User: A glutamate on a helix of ORF41 sits where all three binding loops of my nanobody meet.

The target, ORF41: MEFPGADKVIVLDTAVGGGKMKHLALRKPMPGDLRGLKLLDVIQMDAGAVANLVPRIALNGFTAQHFYQLEPADLLEVMTEVATFFTKEQLPTQ

The starting nanobody: DVQLQESGGGLVQAGGSLRLSCAASGSVSDFRSMGWWRQAPGKEREFVARIYRLGIILLADSVKGRFTISIDSAENTLALQMNRLKPEDTAVYYCFAKSSELYWGQGTQVTVSS

The predicted pose of the binder on its target:
Amino acid sequence: MEFPGADKVIVLDTAVGGGKMKHLALRKPMPGDLRGLKLLDVIQMDAGAVANLVPRIALNGFTAQHFYQLEPADLLEVMTEVATFFTKEQLPTQ
Amino acid sequence: DVQLQESGGGLVQAGGSLRLSCAASGSVSDFRSMGWWRQAPGKEREFVARIYRLGIILLADSVKGRFTISIDSAENTLALQMNRLKPEDTAVYYCFAKSSELYWGQGTQVTVSS
Repeated sequence: MEFPGADKVIVLDTAVGGGKMKHLALRKPMPGDLRGLKLLDVIQMDAGAVANLVPRIALNGFTAQHFYQLEPADLLEVMTEVATFFTKEQLPTQ
Repeated sequence: DVQLQESGGGLVQAGGSLRLSCAASGSVSDFRSMGWWRQAPGKEREFVARIYRLGIILLADSVKGRFTISIDSAENTLALQMNRLKPEDTAVYYCFAKSSELYWGQGTQVTVSS
């Protein structure tokens, strides 16, 4: 599936929105997208902060309601991918 | 097109150890997450371990303290170190990787005898 303008496309393990939403397509967040939010809350993966940020930067109609339907493994991936817009970390090595 | 290939499976006695590896055709550092699932005979596929960016690791309760998941970017592999193996760990172990798509390996058999 193609999402023009997206900087990240996340495919979900389990679709949300009654099975109709399998992807989250995100553009880079800009400072204006963080109005009313604390950046540290986003970086530390506060679920409320991420739920508020995601719809502001989603390109494919992904809403806060979809966010609250995420299975735990998908939730973690969405939160780490949103946080890594700001940290630029890759998968860790040992 | 991403291809994943597991290795390191085999037969081991209870209490023993095995290290599984998963080689990827693309760079492992470019995936959103990677992990391991397993399937025992007559059972549904079961989550084992998953590694995400920022150093976040999920482990199934049944393997906590015994299994360790890691990425070796120099070897371009995902690893699963399995210690203190039990007969209940007997299964085909599947590597998976996730980017914009989901990718699965073909599996490697682990058999733990008493």

What surrounds that residue?

Reply: It is target E77, numbering each chain sequentially rather than by an antibody scheme. It meets binder S33 in CDR1, R50 and Y52 in CDR2, and K98 in CDR3. All structures and binding changes here are computed predictions, not observations.

User: Would Y52I make the binder better?

Reply: Probably not; it looks unchanged. Isoleucine gives up the tyrosine's hydrogen bond to the backbone of target A73, but still rests against L76 and E77 and adds T80, which may compensate. The starting design remains the parent, the best so far, on which variants are built.

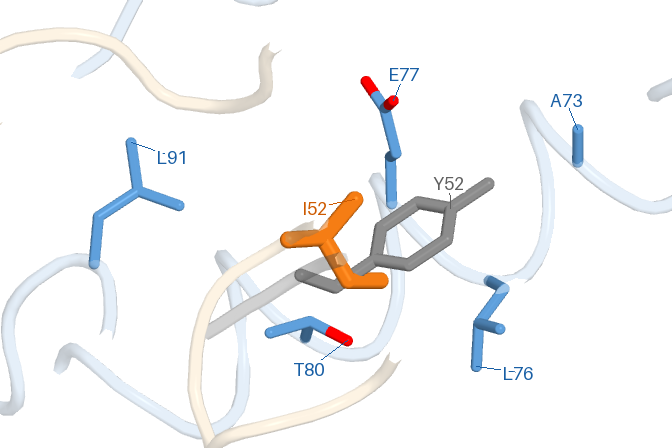
Y52I beside target A73, L76, E77 and T80, with the old side chain gray, the new one orange and target residues blue. Here and below, any dashes link polar atoms that lie close in one sampled model; the text follows the consensus of the predictions, so the two can differ.

User: What's the verdict on R53N?

Reply: Unfavourable, with weaker predicted binding. This CDR2 arginine forms a salt bridge with target E81 and lies against T84, Q90 and L91. Asparagine probably lacks the necessary reach and charge, though the variant cannot be placed reliably.

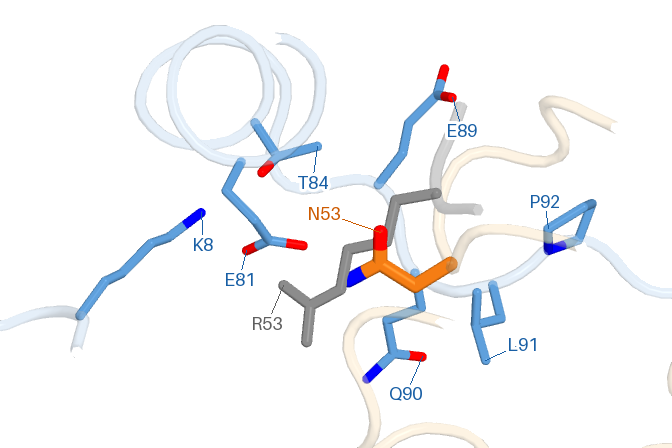
R53N laid onto the parent's pose, near target E81, T84, Q90 and L91.

User: True or false: L54Y would cost the binder some binding.

Reply: True, as modelled. In CDR2, L54 nestles against target T80, T84 and E89. An aromatic ring may be too bulky there, but its position is uncertain.

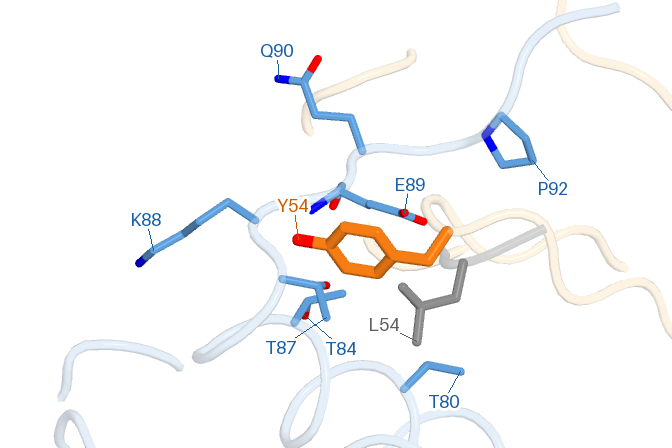
L54Y laid onto the parent's pose, near target T80, T84 and E89.

User: How would binding shift with S29R?

Reply: It would probably strengthen. Serine at this CDR1 position touches only target Q90. Arginine keeps that contact, reaches T93 and hydrogen-bonds to the L91 backbone, including through its own main chain, which plausibly secures this target loop. The variant becomes the parent.

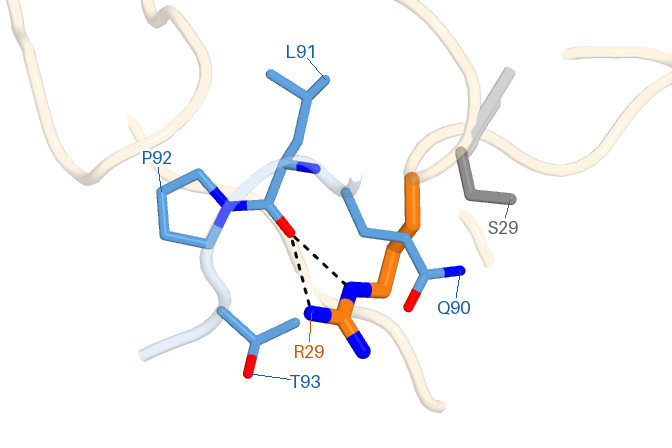
S29R beside target Q90, L91, P92 and T93.

User: What would you expect R53G to do to binding, if anything?

Reply: Probably weaken it. Glycine removes the side chain that pairs with target E81, and in this parent R53 also hydrogen-bonds to the target's E89 backbone. No dependable structure emerges, but as with asparagine, lost length and charge are likely causes.

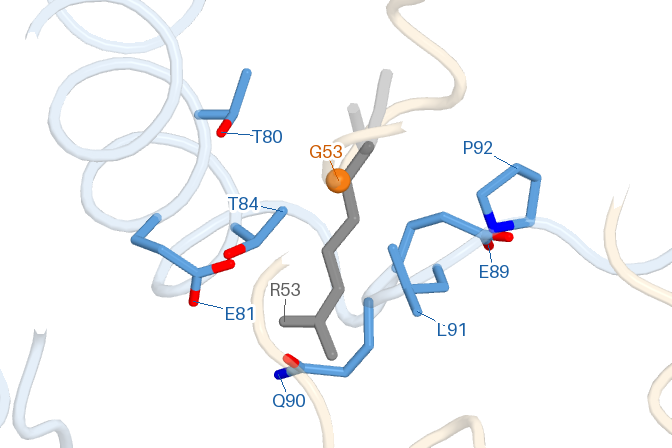
R53G near target E81, T84 and E89.

User: Would I51K improve the binder?

Reply: Probably not; it looks far worse. I51 in CDR2 makes a nonpolar contact with target P92. Lysine may bring charge into a hydrophobic spot or disturb the binder's own packing; its contacts cannot be predicted with confidence.

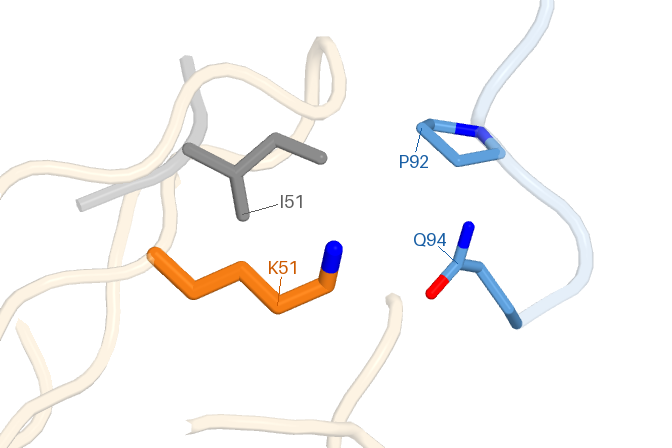
I51K near target P92 and Q94.

User: What's the verdict on R50L?

Reply: Strongly unfavourable, with much weaker binding expected. Binder R50 forms salt bridges with target D13 and E77. The variant's placement is unclear, but leucine cannot balance those acids, which likely explains the loss.

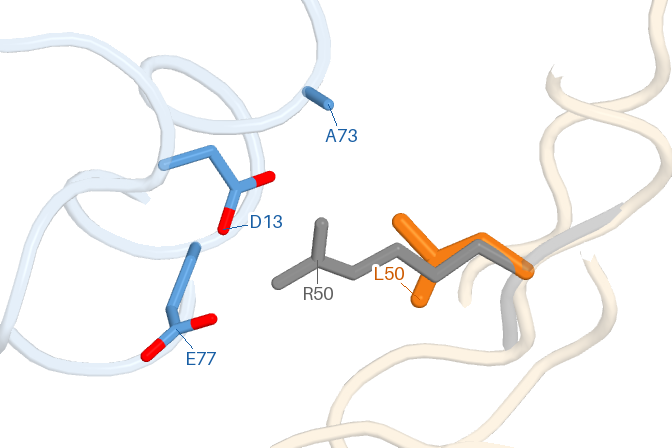
R50L laid onto the parent's pose, near target D13, A73 and E77.

User: True or false: R50F would cost some binding.

Reply: True, and the predicted loss is large. Phenylalanine is bigger than leucine but equally unable to form salt bridges with target D13 and E77, and again no trustworthy complex results. Hydrophobic bulk appears to be no substitute for charge here.

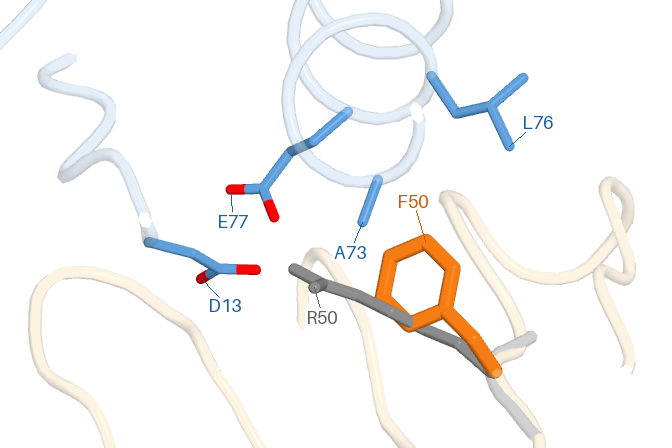
R50F laid onto the parent's pose, near target D13, L76 and E77.

User: How would binding shift if the binder took on G55P?

Reply: It would likely weaken sharply. G55 only grazes target P92 and the variant's arrangement is uncertain, so contacts do not explain this. Proline may forbid a backbone shape that glycine allows in CDR2.

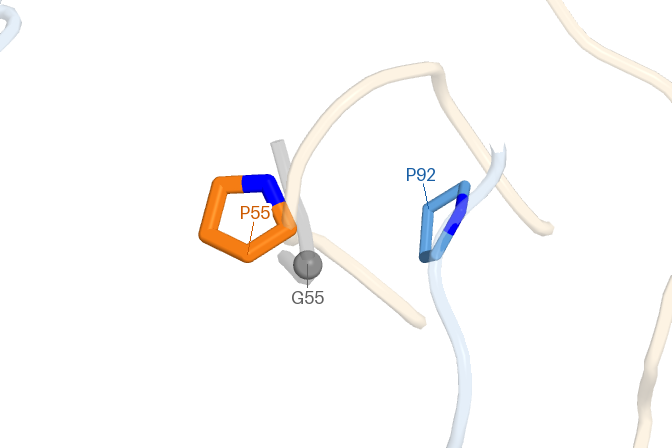
G55P near target P92.

User: What do you expect from I56T?

Reply: Probably much weaker binding. I56 in CDR2 covers a largely hydrophobic patch formed by target M45, L76 and T80. Smaller, polar threonine presumably covers it poorly, although there is no reliable structure to show this.

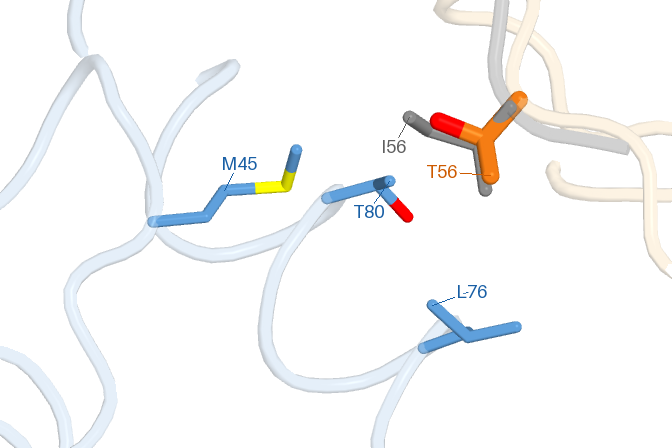
I56T laid onto the parent's pose, near target M45, L76 and T80.

User: Would R32Y make the binder better?

Reply: Probably yes, by a wide margin. The CDR1 arginine forms a salt bridge with target E81 and a hydrogen bond to the V9 backbone. Tyrosine loses the bridge, keeps the hydrogen bond, and lies against both the target's strand, at K8, V9 and I10, and its helix, at E77 and E81.

Binder S99 and S100 also gain backbone hydrogen bonds with target V11 and V9, while binder R29 and D30 lose their bonds to target L91 and Q90. The ring's broad fit seems to outweigh the losses, and this variant is the new parent.

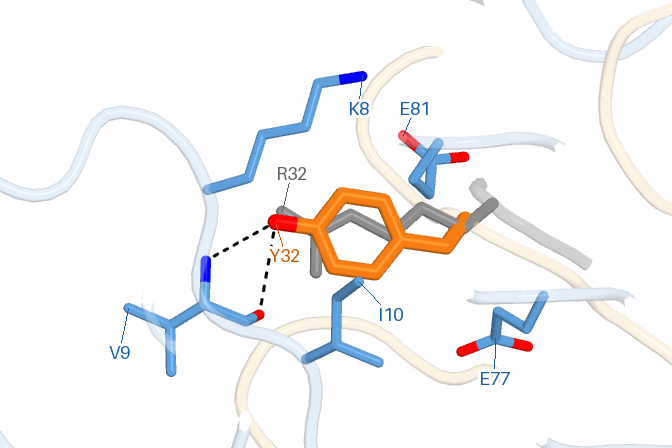
R32Y among target K8, V9, I10, E77 and E81.

User: What's the verdict on S99W?

Reply: Neutral; predicted binding is about the same. In CDR3, serine's backbone bond to target V11 disappears, as does that of binder S100 to target V9, and tryptophan merely brushes the strand. Binder R29 and D30 recover their hydrogen bonds, perhaps offsetting this. The substitution is not kept.

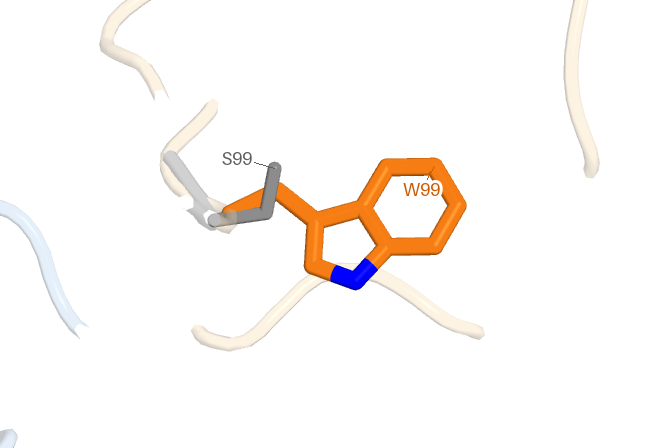
S99W, with no target residue close enough to be drawn.

User: True or false: R53K would cost some binding.

Reply: False; it is predicted to gain binding. Like arginine, lysine pairs with target E81, touches T84, Q90 and L91, and sits near the like-charged K8, so its own contacts do not explain the gain. Elsewhere, binder R29 and D30 regain hydrogen bonds to target L91 and Q90, while binder S99 loses its bond to target V11. The slimmer cation may let its neighbours settle better. This becomes the parent.

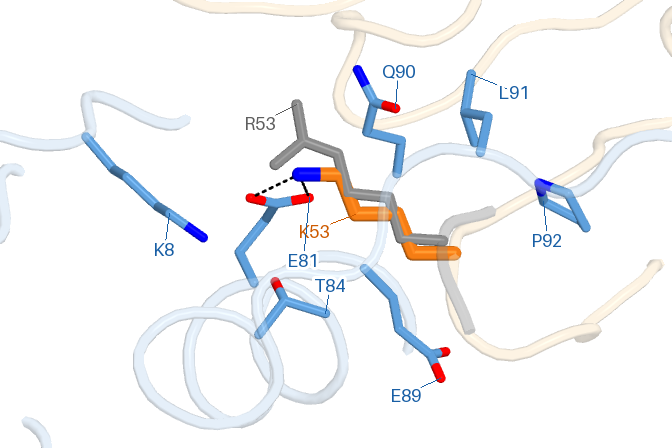
R53K near target K8, E81, T84, Q90 and L91.

User: How would binding shift with K98Y?

Reply: It would likely fall steeply. Binder K98 forms salt bridges with target D13, D74 and E77 and hydrogen-bonds to the V11 backbone. Where tyrosine would sit is unresolved, but a neutral ring probably leaves that acidic cluster short of a countercharge.

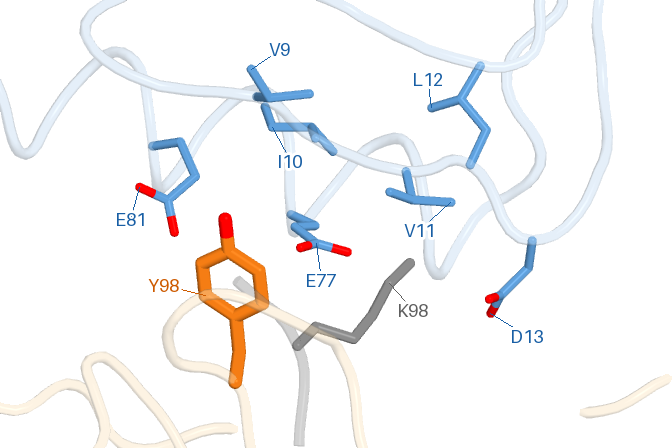
K98Y near target V11, D13 and E77.

User: What would you expect L58M to do, if anything?

Reply: Probably nothing. At this CDR2 position, both leucine and methionine lean on target A73 and L76, suggesting that either nonpolar side chain serves. The parent keeps leucine.

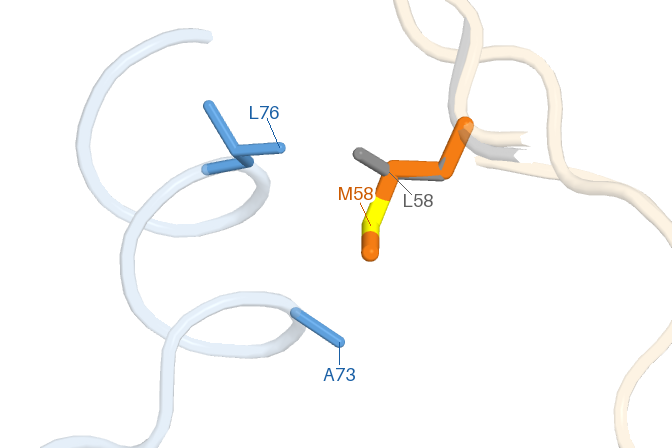
L58M beside target A73 and L76.

User: Would Y52I make the current parent better?

Reply: Probably not; it looks far worse. Isoleucine again keeps target L76 and E77 and loses the A73 hydrogen bond, but now gains no contact with T80. Binder Y32 also parts from target E77, and binder I56 from target M45. New contacts made by binder R29 and R50 apparently cannot compensate. A substitution tolerated in one parent can be costly in another.

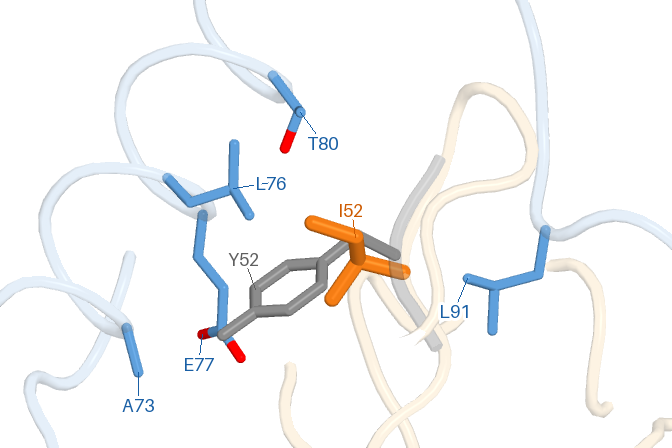
Y52I beside target A73, L76, E77 and T80.

User: Which design comes out best overall?

Reply: The one carrying S29R, R32Y and R53K, which is predicted to bind far better than the start, with a confidently modelled interface.

Its sequence: DVQLQESGGGLVQAGGSLRLSCAASGSVRDFYSMGWWRQAPGKEREFVARIYKLGIILLADSVKGRFTISIDSAENTLALQMNRLKPEDTAVYYCFAKSSELYWGQGTQVTVSS

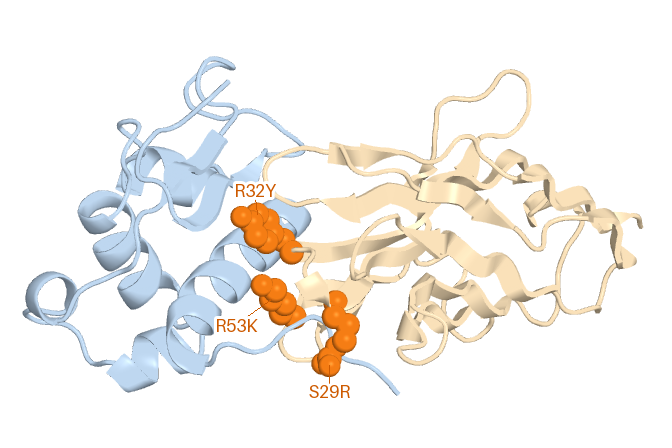
The final complex, with the target pale blue, the binder pale orange and side chains that differ from the start as orange spheres.

User: What does this target want from a binder?

Reply: The predictions favour positive charge facing its acids: binder R50 and K98 at the cluster around target E77, and a long cation at binder position 53, preferably lysine, beside target E81. They favour tyrosine at binder position 32, spanning the target's strand and helix, and at 52, bonding to the target's A73 backbone, along with arginine at 29 against the target's Q90 to T93 loop.

Aliphatic side chains suit binder positions 51, 54 and 56, while 58 also accepts methionine and tryptophan at 99 adds nothing. In the binder, the predictions argue against removing charge at 50, 53 or 98, putting lysine at 51 or threonine at 56, enlarging L54 to tyrosine, or stiffening G55 with proline.